# Designing an antibody against Pantoea Cas2

A surface of mixed charges is awkward to bind: its side chains are comfortable in water, and a charge that attracts one may repel its neighbour. This site on the CRISPR-associated endonuclease Cas2 from Pantoea posed that problem, with acids and bases crowded along a helix.

Target sequence: MALYFVSYDLVKNKDYSKIIDELKRLGARRMLESYWCLTRPTSGESKNLRDHFKQFIDNDDRLVVSEVTDWAGFNMMDNPNNL

Starting antibody Fv: VH: DVQLQESGPSLVKPSQTLSLTCSVTGDSDIDAARSWIRKFPGNRLEYMGYVYSDGSTHYNPSLKSRISITRDTSKNQYYLDLNSVTTEDTATYYCANYALDYWGQGTLVTVSA VL: DIVLTQSPATLSVTPGNSVSLSCRASQSVGFDLHWYQQKSHESPRLLIKAAYLLESGIPSRFSGSGSGTDFTLSINSVETEDFGMYFCQQLVNLRATFGGGTKLEIK

Predicted complex (target, then binder):
């Protein structure tokens, strides 16, 4: 299993509901308000995940997908161990 | 738990509009997108479409000329209108979350003269 | 649209034995493949999301595998409550389709 973090920053329209619905549909967990985690069986999926989630935000919005090998959190809403 | 419940007529005449309501209760996210699915005789499932909290929709192209999905977020309800029905629209209609993790119990709608 | 083909159409099994159900997509869906169970007179129930993620509350005897075009739902040691219909579903390009289903019945 490979771990991915997804972060977004919505610029014009602050309605996050579309990307949130999609992250939930695919089994992601919400670590911070705009910072989510999910797993895939394969490494190297960051570009595919970015291209997928980009469909749920506006062209002016920001999106980063990272493949993660080490993490540490404090007071998170949820964490990668629950995946 | 979130609960979804379909309501509406069980019998509709050909050429009329089929209108259904989904009422959502429990600890559901009121901003979640909502879906309609139907199951034909013979166990074939068809995804009909969904509506986001902002009212924007996505429809199955085979239904796009006849379907309308709307919602009233203040009542936590959403609606299906299917125009110009035929006997081929006879099915069990389900409402569900966008993620299809929670489904209503389904309502059988028969289209018959 | 992406066609999902499930096989076999019907699978007869004695409780305690293991089975595998197949779903094949007409084009790649990556990991966007989900499995549902529907028993008689019940609504569909989500079992597996994203090909391999077991939904909360679903017994660990259920598992999913595959990517791209070929997917498998496995039930290890089938129990009597497992009999019913099984459907796969995808939502690539915002257009959901379901497979035709596999009926799991007692042998």
């Amino acid at each position: 299993m490979a771990l991915y973090f997804v972060s977004y920053d919505l610029v014009k329209n602050k309605d996050y509901s579309k990307i949130i619905d999609e992250l939930k549909r695919l089994g992601a967990r919400r670590m911070l308000e705009s910072y989510w985690c999910l797993t895939r069986p394969t490494s190297g999926e960051s570009k595919n995940l970015r291209d997928h989630f980009k469909q749920f935000i506006d062209n002016d919005d920001r999106l980063v997908v990272s493949e993660v090998t080490d993490w540490a959190g404090f007071n998170m809403m949820d964490n990668p161990n629950n995946l | 738990d979130v609960q979804l419940q379909e309501s509406g007529p069980s019998l509709v005449k050909p050429s009329q509009t089929l209108s259904l309501t989904c009422s959502v209760t429990g600890d559901s996210d009121i901003d979640a997108a909502r879906s309609w699915i139907r199951k034909f005789p013979g166990n074939r499932l068809e995804y009909m479409g969904y509506v986001y909290s902002d009212g924007s929709t996505h429809y199955n192209p085979s239904l796009k000329s006849r379907i309308s999905i709307t919602r009233d977020t203040s009542k936590n309800q959403y609606y299906l209108d299917l125009n110009s029905v035929t006997t081929e629209d006879t099915a069990t209609y389900y409402c569900a979350n966008y993620a299809l993790d929670y489904w209503g119990q389904g309502t059988l709608v028969t289209v018959s003269a | 649209d992406i066609v999902l083909t499930q096989s076999p159409a019907t699978l007869s099994v004695t409780p305690g034995n293991s089975v595998s159900l197949s779903c094949r997509a007409s084009q790649s869906v990556g990991f966007d493949l989900h499995w549902y169970q529907q028993k008689s007179h019940e609504s569909p129930r989500l079992l597996i999301k994203a090909a391999y993620l077991l939904e909360s509350g679903i017994p660990s005897r259920f598992s999913g595998s595959g990517s791209g075009t070929d997917f498998t739902l496995s039930i290890n040691s089938v129990e009597t409550e497992d009999f019913g219909m099984y459907f796969c579903q995808q939502l690539v390009n915002l257009r959901a389709t379901f497979g035709g289903g596999t009926k799991l019945e007692i042998k």

Residues are numbered sequentially along each chain, not by an antibody scheme. Nothing was measured; every structure and outcome here was a computational prediction.

At the start, the heavy chain met the helix around target K18, D21 and K24, and both chains surrounded target R25. The light chain also reached target R40 and P41. Each round edited the current lead, initially this design.

Round 1. With light-chain F31Y, Y52F and L94K, predicted binding outperformed the starting design, and all three edits were kept. Light-chain Y31 still lay against target R40 and P41 and added a hydrogen bond to T42. Light-chain F52 kept its packing but gave up hydrogen bonds to the target backbone, while K94, like the leucine, touched target F56. The new hydroxyl may have helped, but its effect was not isolated.

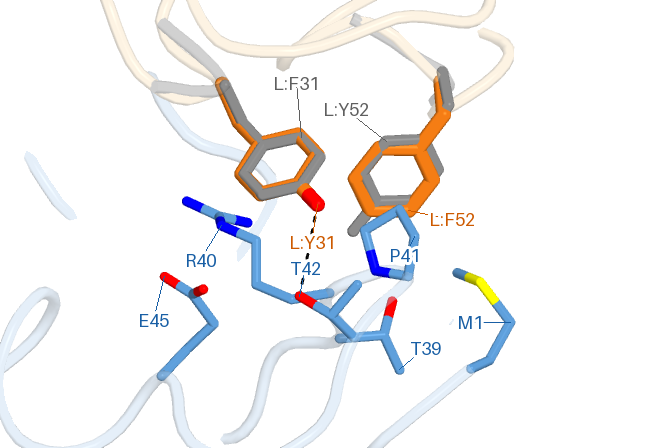
Light-chain Y52F and F31Y near target M1, R40, P41 and T42, with old side chains gray, new ones orange and target residues blue. Only one of the repeated predictions is pictured each time, with dashes for its possible hydrogen bonds; the text follows the consensus of the predictions, so the two can differ.

Round 2. Carrying heavy-chain A32K and light-chain K49D, the modelled complex appeared far less stable than the current lead. Heavy-chain A32 had only grazed target D21, and light-chain K49 had brushed target K24, R25 and G27. The variant could not be placed reliably, and those faint contacts did not explain the loss.

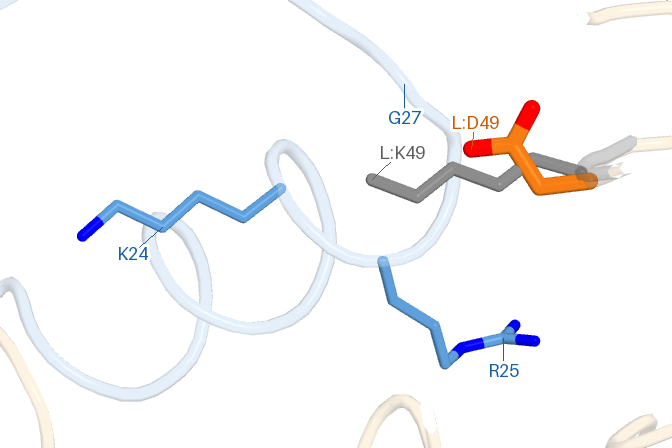
Light-chain K49D, overlaid on the earlier pose beside target K24, R25 and G27.

Round 3. The light-chain Y31R and L91R variant was predicted to lose much of its affinity. Y31 had rested on target R40 and P41, and L91 on target R25. Neither new arginine held a contact, the antibody shifted, and heavy-chain D29 lost its salt bridge to target K24. Repulsion from the target's arginines was a plausible cause.

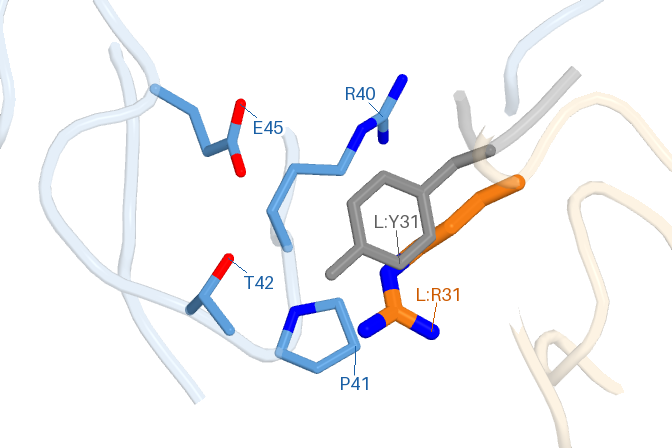
Light-chain Y31R near target R40, P41 and T42.

Round 4. Put simply, heavy-chain D54Y and light-chain K49W made the antibody stick far less tightly in the prediction. The first edit removed a salt bridge to target K18, and the second put a bulky ring near target K24 and G27. Either could explain why no dependable binding arrangement emerged.

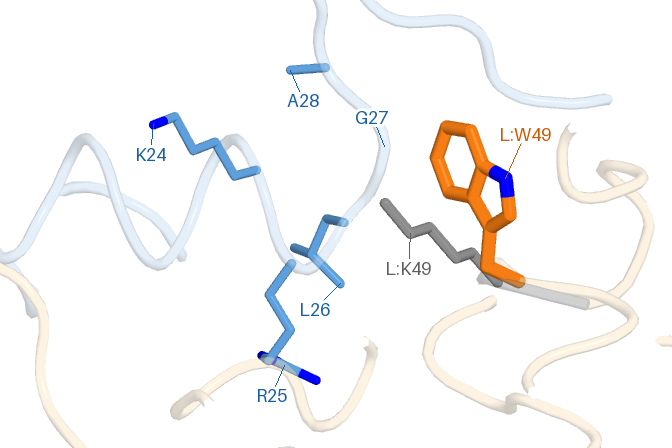
Light-chain K49W, overlaid on the earlier pose beside target K24 through A28.

Round 5. With heavy-chain Y98W and light-chain F52I, computed binding fell far below the current lead's, leaving the pose uncertain. Heavy-chain Y98 had lain across target D21 and R25 and hydrogen-bonded to E22, a geometry tryptophan may not reproduce. Isoleucine also removed the ring covering target M1, R40 and P41.

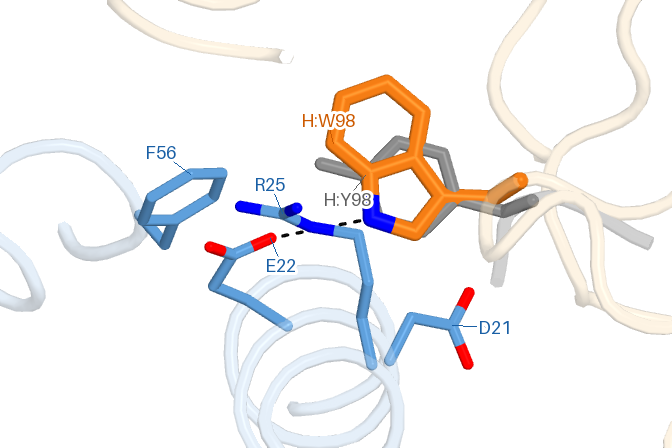
Heavy-chain Y98W near target D21, E22 and R25.

Round 6. Carrying heavy-chain A99G and light-chain L53Q, the modelled complex appeared more stable, and this became the current lead. Where leucine had skimmed the target, glutamine settled against target G27 and hydrogen-bonded to its backbone. That polar match may have outweighed reduced contact between heavy-chain position 99 and target R25, and the loss of light-chain K94's contact with target F56.

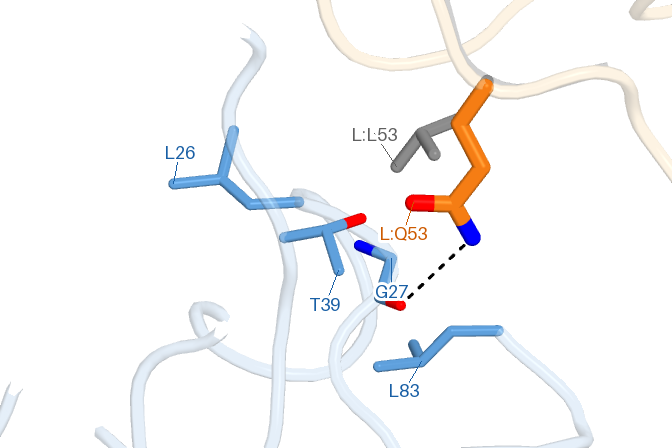
Light-chain L53Q near target L26, G27 and T39.

Round 7. The variant with heavy-chain G99V and light-chain N93T lost predicted affinity sharply. Valine pressed against target K24 and R25, where glycine had hardly reached R25, while light-chain position 93 made no lasting contact either way. Light-chain K94 also regained target F56. More contact was not better here, perhaps because the branched valine crowded the helix.

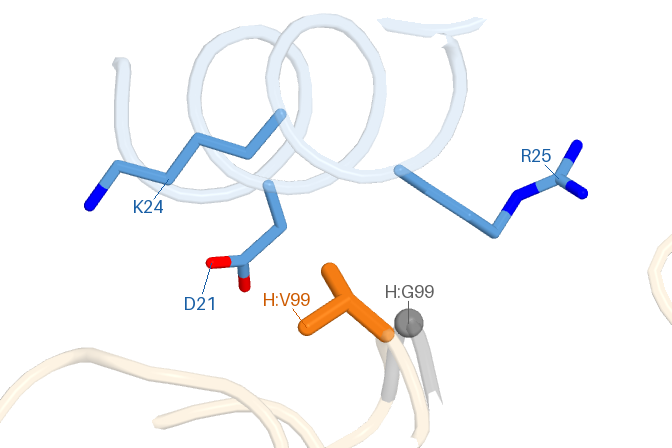
Heavy-chain G99V near target D21, K24 and R25.

Round 8. Heavy-chain Y52R and Y98G were predicted to make the antibody stick far less tightly, with no trustworthy pose. The tyrosines had covered target K18, D21 and R25. Aromatic rings suit the long carbon stems of lysine and arginine, so losing both probably removed important packing.

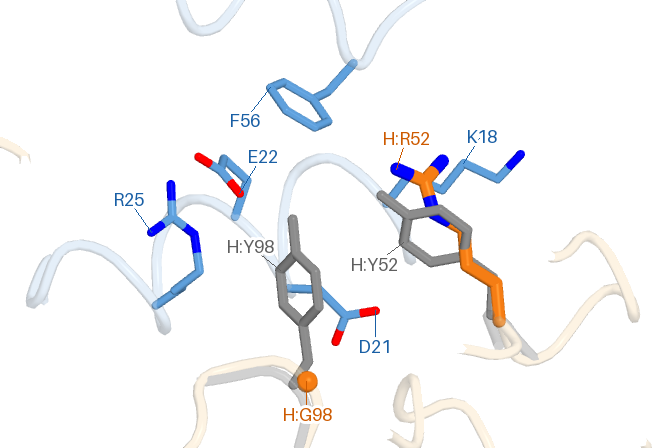
Heavy-chain Y52R and Y98G, overlaid on the earlier pose beside target K18, D21, E22 and R25.

Round 9. With heavy-chain Y52V and light-chain Y31L, predicted binding greatly underperformed the current lead. The variant's placement was unresolved, but valine probably offered less reach toward target K18, and leucine lacked the hydroxyl that had bonded to target T42.

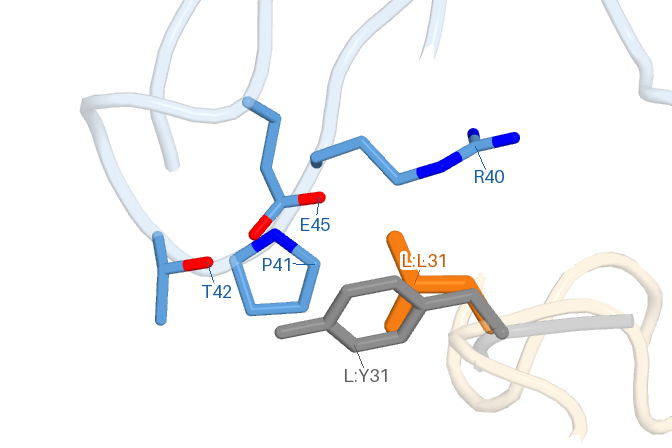
Light-chain Y31L, overlaid on the earlier pose beside target R40, P41 and T42.

Round 10. Carrying heavy-chain Y52R, S53T and D54I, the modelled complex appeared far less stable and had no clear geometry. This CDR-H2 loop had hydrogen-bonded to target S17 and held target K18 with a ring and a salt bridge. Removing the acid while adding a positive charge likely made it inhospitable to that lysine.

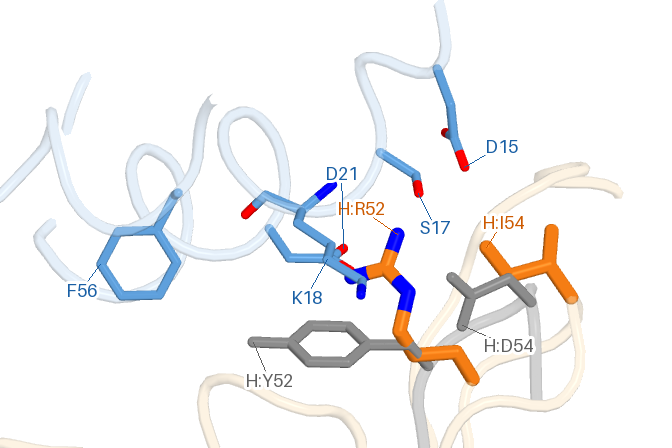
Heavy-chain Y52R and D54I, overlaid on the earlier pose beside target D15, S17 and K18.

Round 11. The variant with heavy-chain D29R and Y98F plus light-chain F52E lost predicted affinity. Heavy-chain R29 touched target I20 and paired with D21, but now faced a like charge in K24, the aspartate's former partner. Heavy-chain F98 kept its packing without the hydrogen bond to target E22, and light-chain E52 touched target M1 instead of P41. The new contacts apparently did not repay the losses.

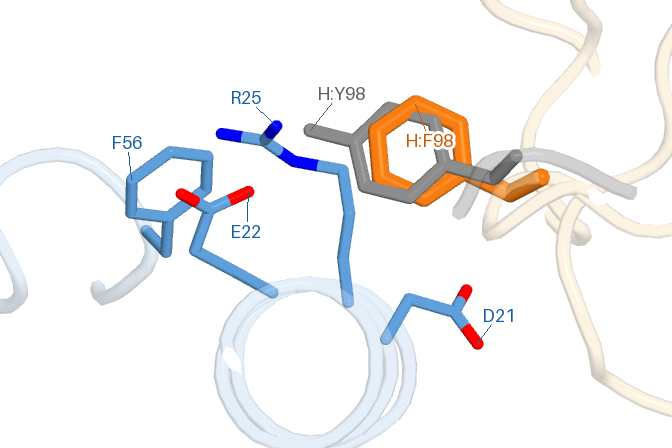
Heavy-chain Y98F near target D21, E22 and R25.

Round 12. Heavy-chain S53T and D54R with light-chain Y31E made the predicted grip far weaker. The glutamate formed a salt bridge with target R40 but lacked tyrosine's bond to T42. The heavy chain lost its hydrogen bond to target S17 and salt bridge to K18, with the new arginine lying against target D15. Light-chain Q53 also switched its backbone bond from target G27 to L26. The disruption seemingly outweighed the new charge pair.

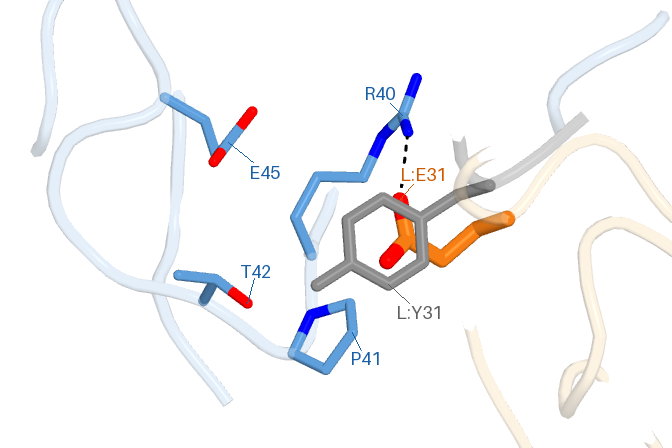
Light-chain Y31E near target R40, P41 and T42.

Round 13. With heavy-chain Y52R and light-chain A50F, computed binding trailed the current lead badly, and no reliable pose formed. Arginine replaced the ring on target K18 and may have repelled it. Phenylalanine may have been too large where alanine had just reached target L26 and R40.

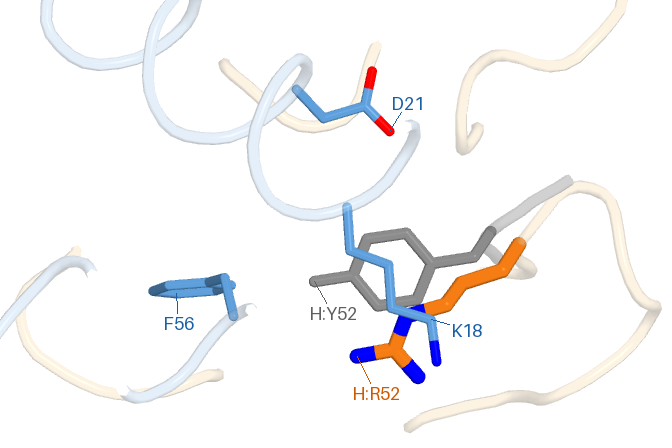
Heavy-chain Y52R, overlaid on the earlier pose beside target K18, D21 and F56.

Round 14. Carrying light-chain K49Y and F52W, the modelled complex appeared much less stable. In the current lead, the lysine hydrogen-bonded to the backbone of target K24 and the phenylalanine rested on target P41. The larger replacements may not have fitted, though their contacts could not be established.

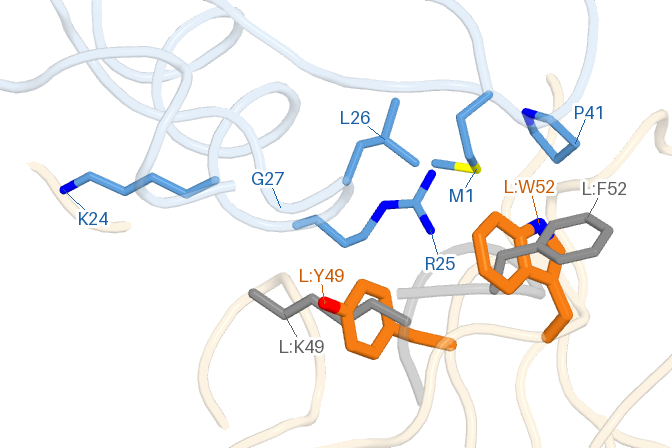
Light-chain K49Y and F52W near target M1, K24, G27 and P41.

Round 15. The variant with heavy-chain A32R and light-chain Y31T and N93K was predicted to lose affinity. Arginine brought positive charge near target K24, where alanine had been neutral. Threonine still touched target P41 and hydrogen-bonded to R40 rather than T42, while light-chain position 93 still made no lasting contact. Repulsion or the missing ring could have been responsible.

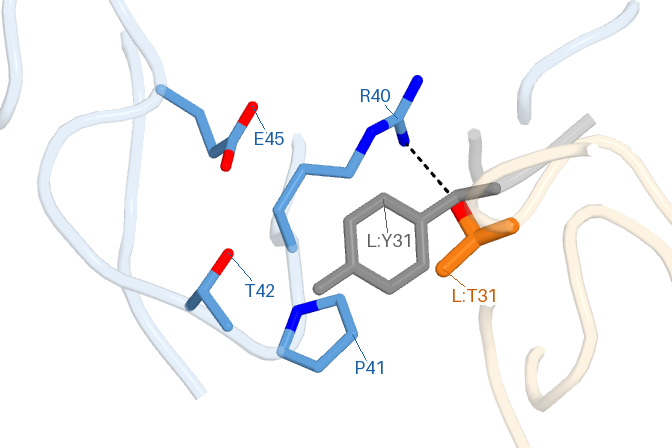
Light-chain Y31T near target R40, P41 and T42.

Round 16. Put simply, heavy-chain S28P and light-chain A96G were predicted to make the antibody stick more tightly, and both were kept. Neither position engaged the target consistently before or after, so contacts did not explain the gain. Proline restricts a backbone and glycine frees it, so loop shape may have mattered.

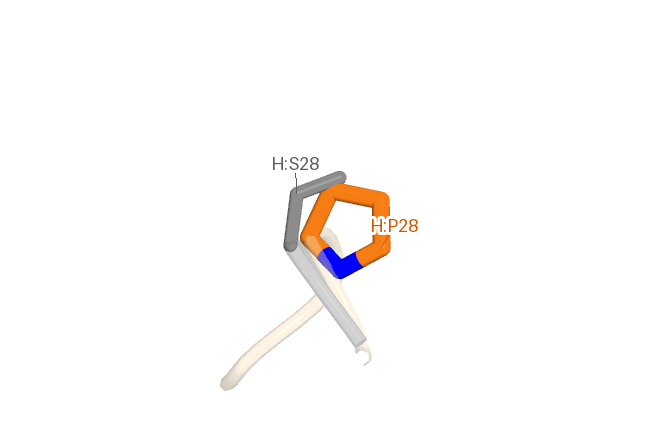
Heavy-chain S28P, with no target residue near enough to draw.

Round 17. With heavy-chain Y52R and S56N, predicted binding fell far short of the current lead. Both original residues had held target K18, the tyrosine by packing and the serine by a hydrogen bond. The variant had no convincing placement, possibly because that cradle was disrupted.

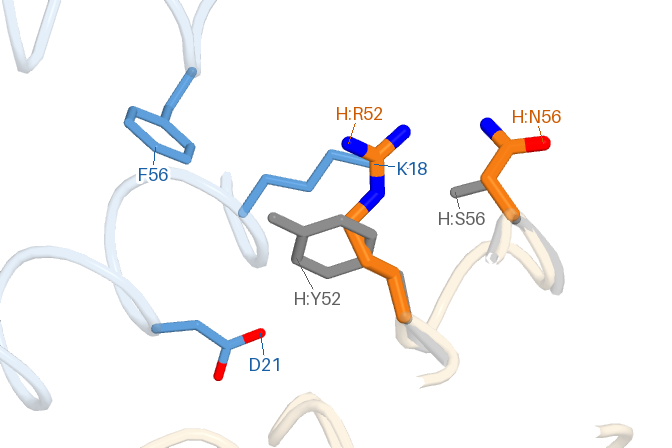
Heavy-chain Y52R and S56N, overlaid on the earlier pose beside target K18, D21 and F56.

The best design came from round 16 and carried heavy-chain S28P and A99G with light-chain F31Y, Y52F, L53Q, L94K and A96G. Its predicted binding was far better than the starting design's, and its interface was modelled with confidence.

Final sequence: VH: DVQLQESGPSLVKPSQTLSLTCSVTGDPDIDAARSWIRKFPGNRLEYMGYVYSDGSTHYNPSLKSRISITRDTSKNQYYLDLNSVTTEDTATYYCANYGLDYWGQGTLVTVSA VL: DIVLTQSPATLSVTPGNSVSLSCRASQSVGYDLHWYQQKSHESPRLLIKAAFQLESGIPSRFSGSGSGTDFTLSINSVETEDFGMYFCQQLVNKRGTFGGGTKLEIK

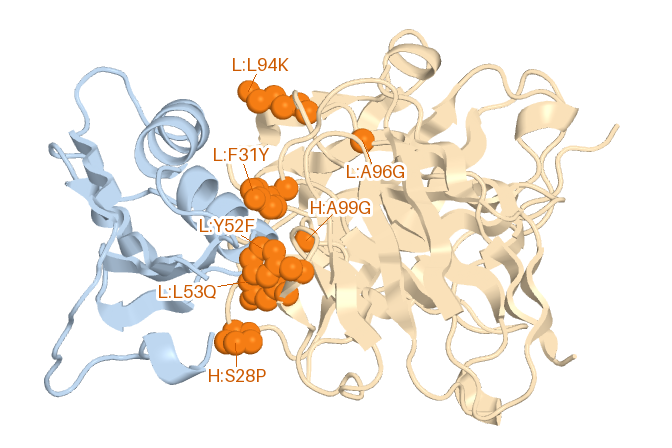
The final complex, with the target pale blue, the antibody pale orange and side chains that differ from the start as orange spheres.

For this target, the predictions favored surrounding basic side chains with both packing and polar partners. Target K18 took the ring of heavy-chain Y52, the acid of D54 and the hydroxyl of S56, while heavy-chain S53 bonded to target S17. Target R25 lay among light-chain D32, H34 and L91 and heavy-chain Y98, whose hydroxyl reached target E22. Target K24 paired with heavy-chain D29 and offered its backbone to light-chain K49.

Around that core, the predictions favored light-chain Y31 and F52 over target R40 and P41, an amide at light-chain 53 for the backbone of target G27, and a very small residue at heavy-chain 99. They disfavored arginines facing target K18, K24, R25 or R40, removal of the interface rings or the acid at heavy-chain 54, and extra bulk at light-chain 49 or 50. Because edits always came in groups, each single-position preference remains an inference.